# A minibinder against an RNA 2',3'-cyclic phosphodiesterase

The target was an RNA 2',3'-cyclic phosphodiesterase from an Alphaproteobacteria bacterium, possibly a single domain of it. The site spanned several strands and their neighbouring loops, mixing arginines with aromatic, aliphatic and acidic side chains.

Target sequence: MIRLFVALDIPEAVSDRLSLLETGIPGARWTPSDNLHLTLRFIGEVNEATARDIDDVLSTIRSAQFALSLSGLDTFGGRRPHALFIKTRPSTELVHLQAKVDNALHRLGLTLEARKFVPHVTLARLRDVPEAKLAAFIQSANLFDTGPFPVDGFCLFSSELGEEGSTYFIERRYPLQAA

Starting binder, 71 residues: EWLVVRNPDGSIDAIRLADLSDPEELRNFAYEALKANGWDPEDFEEESADALLEVLEEFLGEDGRVFFVRR

The predicted pose of the binder on its target:
């Protein structure tokens, strides 16, 4: 069994800039720069035959290259935040790509979660971080913007959960179409 | 191939990884473990099941209450 998800990897120059934000919150578990990604669809545990079928359908996707910007920090978890993330600026192209990935995976008959796509890059996992410190951190970084960077492909990732966090491997890369 | 959680009351919950091929079953297992540790399921509605696993592993795994048994 192999745990798979579809995501954009973050270009090294962009992840280097994001890593500059990864300080100043006591108790935060910061995502390593090599693990920064934008999930399009979590698939789950599959056998090798299903993994090959997934690769085959993702290989058929045709979508145009586009530019993406990351800006705006926020949290998931309401009054007990568990994640700090950076949002994308609105992108119709990203939403269309995500829909194509979903449709391709649904054609295989995979059971997929029925969750709204909320594009984001997780920067930290949080537990019991003081609300005032978190709010101050978010406010201090409110002008951060990566500027536009090219999205010229998407990836099939595998993950392994361990006692010291997740390890991610790119299993396949799929190009988007140049204009 | 088991994901195992030791609960605060000393009981043990376990699930086979093959049974976790349905992401909603994975989510439900992770929810129960996180709820036993004071998290609210509604706090995770915006994230996929892999995010719940990351929270479970990052915080409860460090406390020695979550582990993976691979064979």
């Amino acid at each position: 069994m192999i745990r798979l998800f579809v995501a954009l990897d973050i270009p090294e120059a962009v992840s280097d800039r994001l890593s500059l934000l990864e300080t100043g919150i006591p108790g935060a578990r910061w995502t390593p720069s090599d693990n920064l990604h934008l999930t399009l669809r979590f698939i789950g545990e599959v056998n090798e035959a299903t993994a090959r079928d997934i690769d085959d359908v993702l290989s058929t996707i045709r979508s145009a290259q586009f530019a993406l910007s990351l800006s705006g920090l926020d949290t998931f978890g309401g009054r007990r935040p568990h994640a700090l993330f950076i949002k994308t600026r609105p992108s119709t192209e990203l939403v269309h790509l995500q829909a194509k990935v979903d449709n391709a995976l649904h054609r295989l008959g995979l059971t997929l979660e029925a969750r709204k796509f909320v594009p984001h890059v997780t920067l930290a996992r949080l537990r019991d971080v003081p609300e005032a410190k978190l709010a101050a951190f978010i406010q201090s970084a409110n002008l951060f913007d990566t500027g536009p960077f090219p999205v010229d492909g998407f990836c099939l990732f595998s993950s392994e959960l361990g006692e010291e966090g997740s390890t991610y491997f790119i299993e396949r890369r799929y190009p988007l179409q140049a204009a | 191939e088991w994901l195992v959680v030791r609960n605060p009351d000393g009981s043990i919950d376990a699930i086979r990884l093959a049974d976790l091929s349905d992401p909603e079953e994975l989510r439900n297992f992770a929810y129960e473990a996180l709820k036993a540790n004071g998290w609210d399921p509604e706090d995770f509605e915006e994230e996929s099941a892999d995010a719940l696993l990351e929270v479970l592993e990052e915080f409860l795994g460090e406390d020695g209450r979550v582990f993976f048994v691979r064979r």

All structures and binding effects here were computed rather than measured, so they may be mistaken. Each trial made replacements in the current lead, meaning the best binder so far, and was compared with it.

## Helix 2 and the loop before it

Trial 1 was E54→D + V55→A, both in the binder's second helix. E54 had formed a salt bridge with target R125 and a hydrogen bond to target Y168, while V55 rested against the same arginine. Predicted binding was sharply reduced, and the variant could not be placed reliably. Aspartate keeps the charge with less reach, and alanine offers less packing surface, so either shortening could have been responsible.

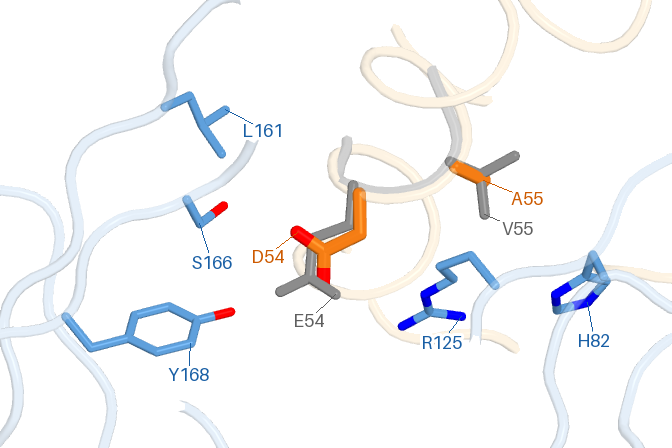
E54→D + V55→A overlaid on the earlier pose near target R125 and Y168, with old side chains gray, new ones orange and target residues blue. The close-ups each come from a single predicted structure, whose polar contacts are dashed; the discussion ignores those that don't recur across predictions.

Trial 2 tested E54→D + D63→E, shortening the acid that met target R125 and Y168 and lengthening the one paired with target R127. The calculation strongly disfavored it and found no dependable binding position. Both charges were preserved, which suggests that geometry mattered. E54→D was the common suspect in these two trials, although it was never tested alone.

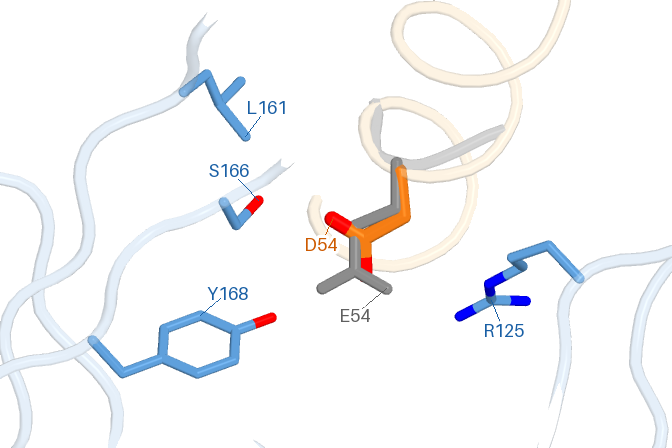
E54→D superimposed on the earlier pose, beside target R125, S166 and Y168.

In trial 3, F44→Q + A51→R replaced a loop phenylalanine lying against target H82 and a helix 2 alanine that grazed target R125. Predicted binding was greatly reduced, with no convincing complex. Losing the aromatic contact may have hurt, as may putting a long, positive side chain beside a target arginine.

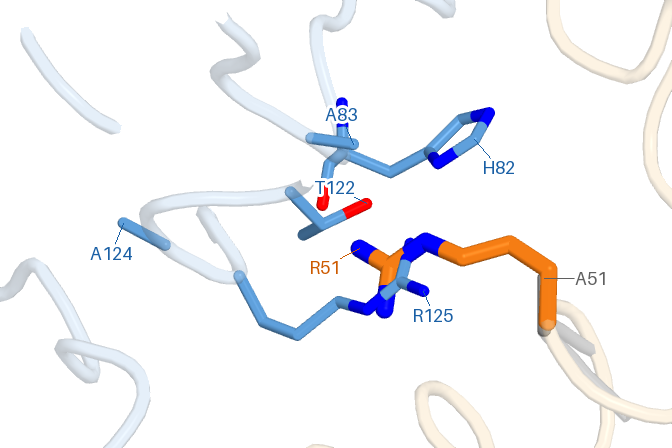
A51→R set onto the earlier pose, near target H82, A124 and R125.

Trial 4 made E57→I + F59→L in helix 2. E57 had touched target L161 and G165 and hydrogen-bonded to the backbone of target G162. F59 had sat against target R29, R125, L126 and R127, with a backbone hydrogen bond to the last. Predicted binding improved, and this became the current lead.

Binder I57 lay along target L161, E164 and G165, while L59 only brushed target L126 and R127. Elsewhere, binder D50 and E54 gained salt bridges with target R3. Removing a negative charge beside an acidic target loop plausibly helped, but the two replacements were not separated.

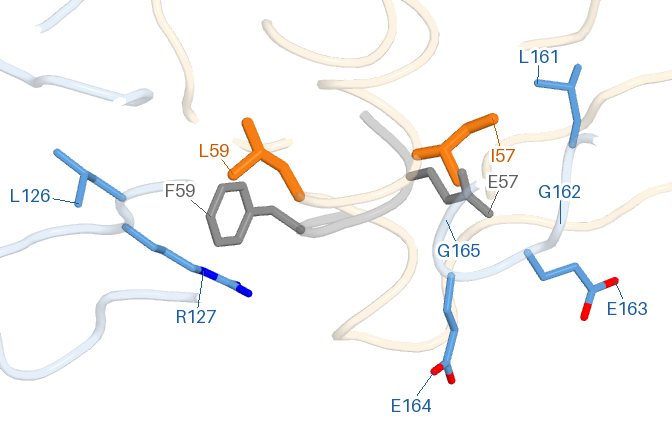
E57→I + F59→L with target L126, R127 and the stretch from L161 to G165.

## The flanking loops and helix contacts

Trial 5 introduced R27→E + G38→F. In helix 1, R27 had paired with target E113 while sitting close to target R115, and in the following loop G38 had made a backbone hydrogen bond to target R80. The pair was heavily disfavored by the calculation, leaving no trustworthy pose. Charge reversal may have turned attraction to target E113 into repulsion, or the loop may have had no room for phenylalanine.

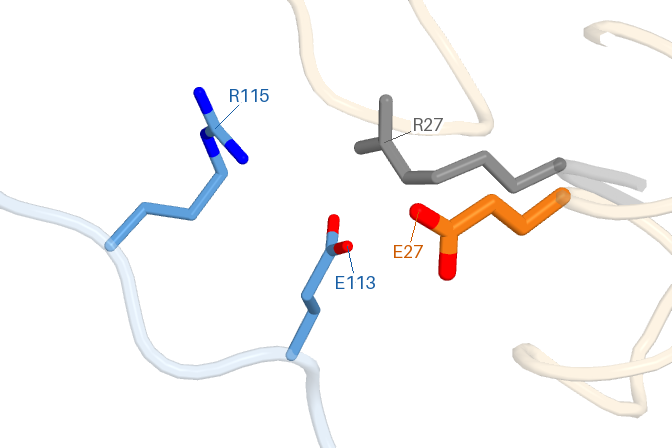
R27→E overlaid on the earlier pose, with target E113 and R115.

Trial 6 combined W39→Y + V66→K. The loop tryptophan had leaned on target R80 and R127, and the strand 3 valine on target E163. Predicted binding was reduced. Binder Y39 kept only the contact with target R80, and K66 found no stable partner despite the nearby acid. The smaller ring may have been unable to span both arginines, though the lysine could also have contributed.

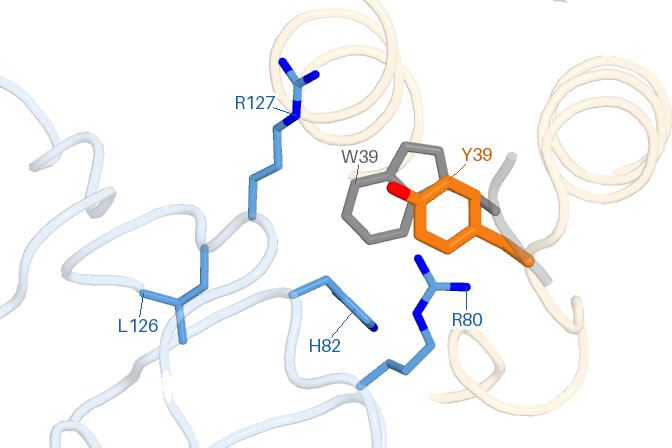
W39→Y near target R80, H82 and R127.

Trial 7 tried E62→P + F67→H. Late in helix 2, E62 had formed a salt bridge with target R127 in the current lead, while F67 in strand 3 just reached target E163. The calculation favored this variant, and both replacements were carried forward with I57 and L59.

Binder P62 settled against target R29, and H67 remained marginal. Binder W39 gained packing and E46 a hydrogen bond at target H82, although binder E47 lost its bonds to target H82 and R125. Proline is often tolerated poorly within a helix, but near the end it may have helped seat the binder differently. Its share of the gain was not isolated.

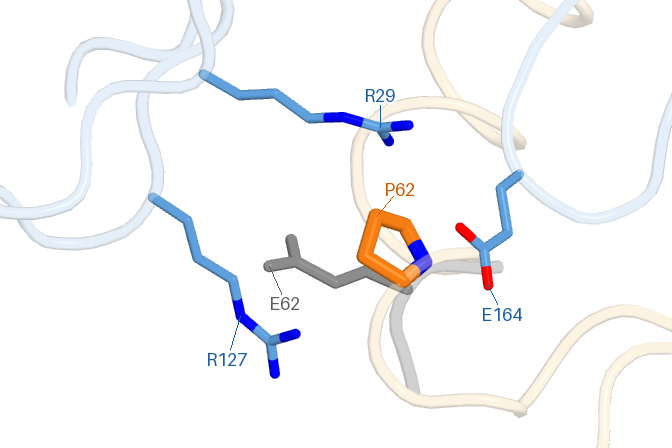
E62→P with target R29, R127 and E164.

## The front of helix 2 and nearby loops

Trial 8 placed S48→D + A49→S at the entrance to helix 2. S48 had only skimmed target F42, E113 and R115, and A49 had a backbone hydrogen bond to target E113. Predicted binding was essentially unchanged, so the current lead stayed. Binder D48 touched target E113 and S49 added a hydrogen bond to it, but binder E46 lost its bond to target H82. These gains and losses may have cancelled.

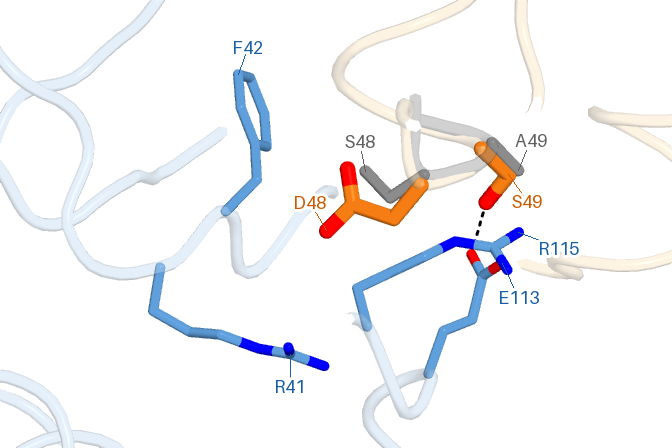
S48→D + A49→S beside target F42, E113 and R115.

Trial 9 was S21→R + D50→Y. Loop residue S21 had made glancing contact with target M1 and E45. D50 had held target R3 through a salt bridge and a backbone hydrogen bond, and touched target F42 and G44. The calculation disfavored the change. Binder R21 made fuller contact with its neighbours, and Y50 lay against target R3, F42 and G44 without the polar bonds. Added bulk probably did not make up for the lost charge pairing.

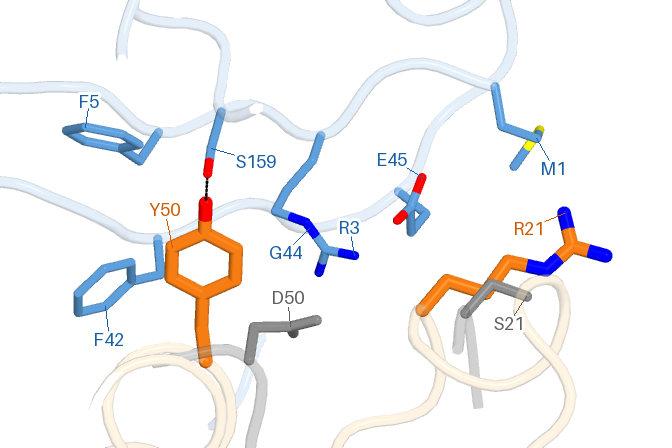
S21→R + D50→Y with target M1, R3, F42, G44 and E45.

In trial 10, F44→L + E54→N altered the ring against target H82 and a well-connected glutamate. By then E54 paired with target R3, touched target F42 and hydrogen-bonded to target S159, S166 and Y168. The result was reduced predicted binding. Binder L44 scarcely reached the histidine, and N54 kept only the bond to target S166. A shorter, neutral amide seemed unable to sustain that network, though the missing ring may also have counted.

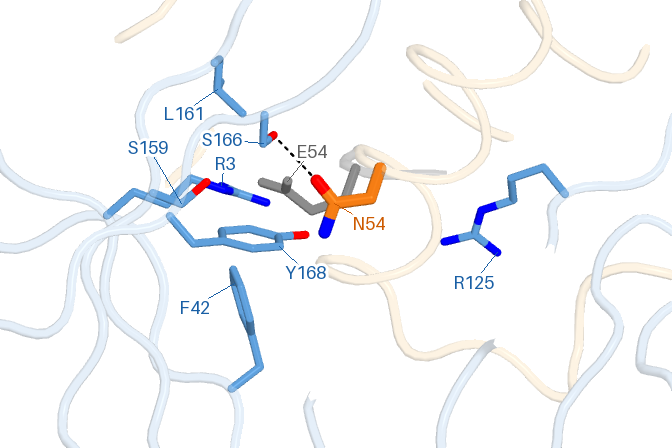
E54→N among target R3, F42, S159, S166 and Y168.

Trial 11 paired S48→D + V55→A, changing the serine at the fringe of target F42, E113 and R115 and the valine against target R125. This was disfavored by the calculation. Binder D48 touched target R115 but sat near the like charge of target E113, and A55 nearly lost contact with its arginine. Since S48→D had been tolerated alongside A49→S, the lost valine packing was the likelier cause, with repulsion also possible.

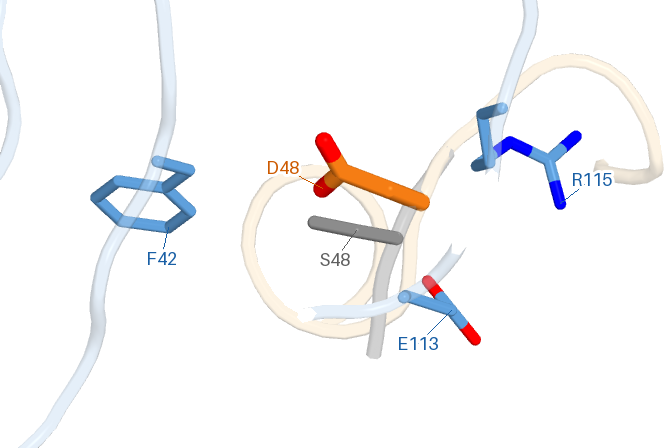
S48→D near target F42, E113 and R115.

Trial 12 made the loop replacements P8→K + S21→R. P8 had no consistent contact with the target, and S21 lightly touched target M1 and E45. Predicted binding was reduced. Neither new side chain engaged the target any further, so the local contacts did not explain the result. Farther away, binder W39 and E46 lost contacts with target H82.

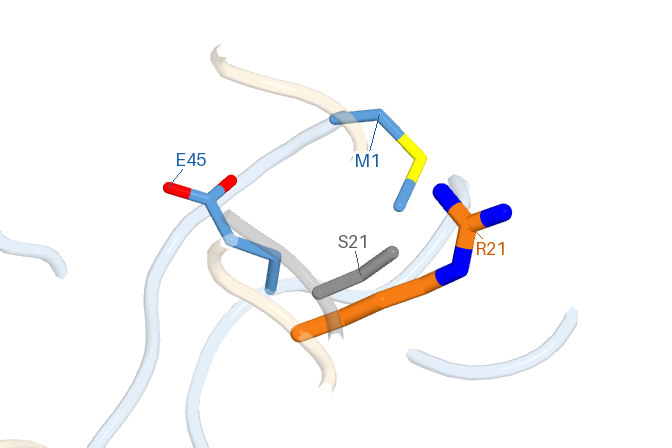
S21→R beside target M1 and E45.

## The central loop, helix 2 and strand 3

Trial 13 tested E46→L + F68→N. Loop residue E46 had touched target F76 and hydrogen-bonded to target H82. In strand 3, F68 had covered target L161, G162 and E163, with a backbone hydrogen bond to the last. Predicted binding was greatly reduced, and no reliable arrangement emerged. Leucine's side chain cannot hydrogen-bond, and asparagine lacks a broad nonpolar face, so either site could have suffered.

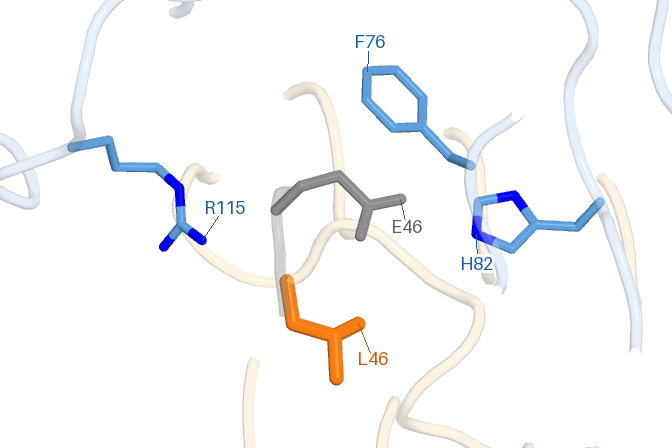
E46→L superimposed on the earlier pose, with target F76, H82 and R115.

In trial 14, G38→D + A49→N enlarged two small residues that had made backbone hydrogen bonds to target R80 and E113, respectively. The calculation disfavored the pair. Both bonds survived, but binder R27 lost its salt bridge to target E113, and binder E46 and E54 lost hydrogen bonds to target H82 and Y168. The larger side chains may have shifted the fit.

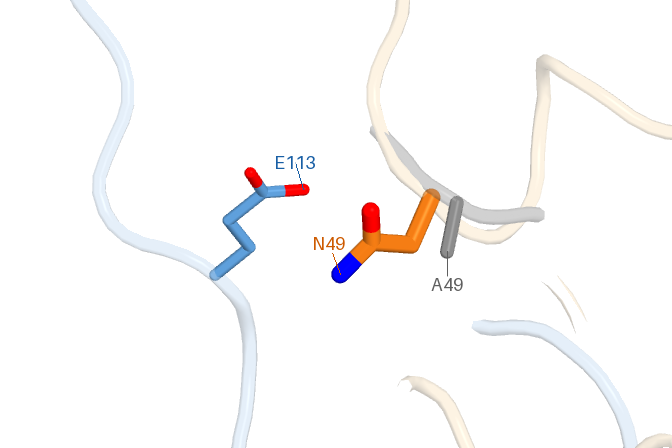
A49→N next to target E113.

Trial 15 combined F44→L + L53→Q. F44 had rested on target H82, and L53 in helix 2 against target R3 and L161. The variant was strongly disfavored, and the calculation gave it no credible position. Every trial that removed binder F44 had now fared worse, hinting that the ring mattered, but each included another change. Here a polar amide beside target L161 was also a plausible cause.

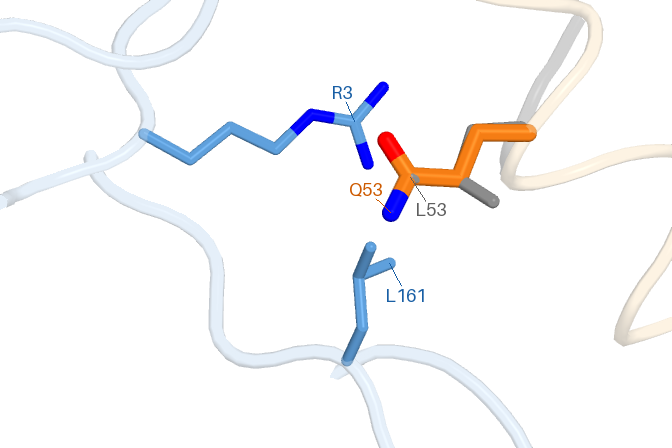
L53→Q with target R3 and L161.

Trial 16 was E46→Q + H67→F, neutralizing the glutamate at target F76 and H82 and restoring phenylalanine where histidine grazed target E163. A large reduction in predicted binding followed. Binder Q46 still touched target F76 but made no hydrogen bond to target H82, F67 stayed peripheral, and binder E54 lost its bond to target Y168. The charge at position 46 or the histidine at 67 may have mattered, but these modest contact changes did not account for so large a drop.

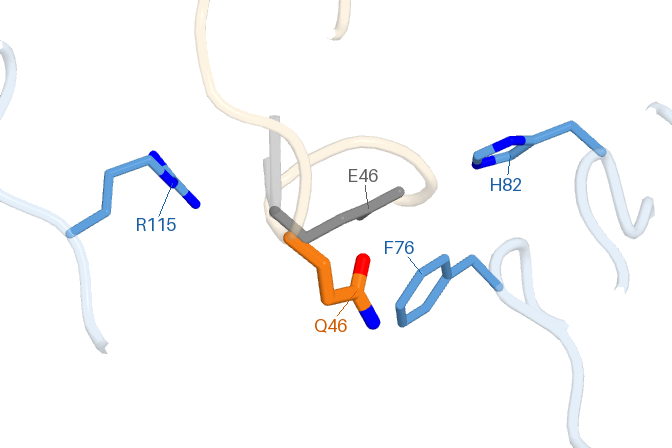
E46→Q near target F76, H82 and R115.

Trial 17 introduced I57→P + H67→F. I57 had lain along target L161, E163, E164 and G165, with H67 at the edge of that loop. Predicted binding was sharply reduced. Binder P57 only skimmed target R29, G162 and E163, F67 remained marginal, and P62 lost its packing against target R29. A proline in mid-helix probably distorted the backbone and removed packing, although H67→F, shared with the previous trial, could not be excluded.

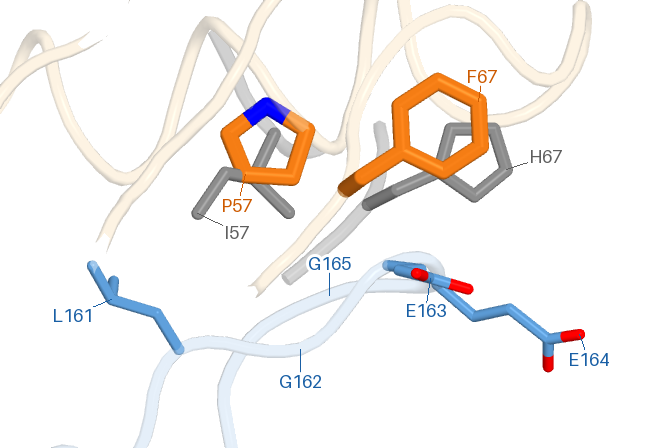
I57→P + H67→F along target residues L161 to G165.

Trial 18 made V55→D + V66→H, replacing the valines against target R125 and E163, respectively. The calculation strongly disfavored it and produced no dependable complex. An acid beside an arginine can look attractive, but aspartate is a poor helix former and lacks valine's nonpolar surface. That reading would fit the V55→A trials too, although the histidine may have shared the blame.

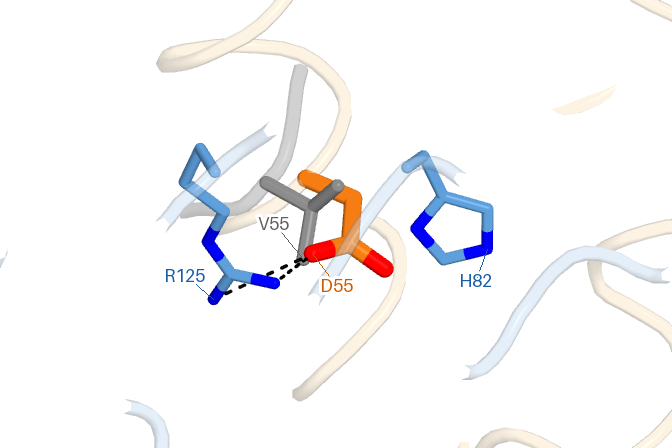
V55→D beside target H82 and R125.

## The whole interface

The best design came from trial 7 and carried E57→I + F59→L + E62→P + F67→H. Its predicted binding was greatly improved over the start, and its interface was modelled with confidence.

Final binder: EWLVVRNPDGSIDAIRLADLSDPEELRNFAYEALKANGWDPEDFEEESADALLEVLIELLGPDGRVHFVRR

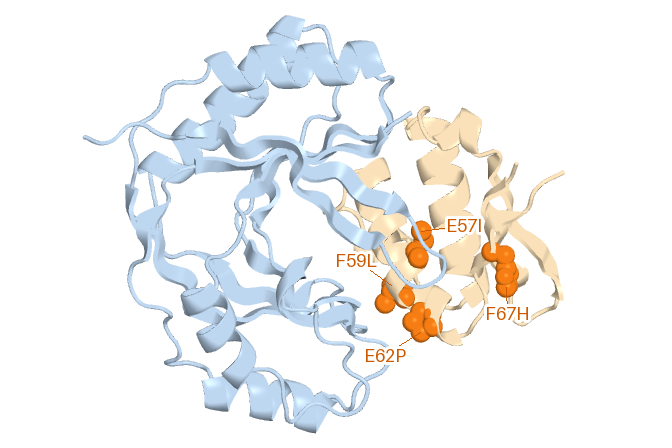
The final complex, with the target pale blue, the binder pale orange and side chains that differ from the start shown as orange spheres.

The predictions favored a binder whose helix 2 placed acids precisely against the target's basic and polar groups. Binder D50 and E54 paired with target R3, and the full-length glutamate at 54 also reached target S159, S166 and Y168. Binder E58 and D63 met target R125 and R127. Around those acids, the favored side chains were nonpolar: binder V55 against target R125, and binder L53, I57, V66 and F68 along the target's L161 to G165 stretch.

On the flanks, the predictions favored keeping aromatic W39 and F44 and acidic E46 around target H82, a positive R27 opposite target E113, and small residues at binder positions 38 and 49. They disfavored variants that shortened or neutralized the central acids, shrank the loop aromatics, made the nonpolar contacts polar or put proline in the middle of helix 2. Because replacements always came in pairs, each single-position preference remained an inference.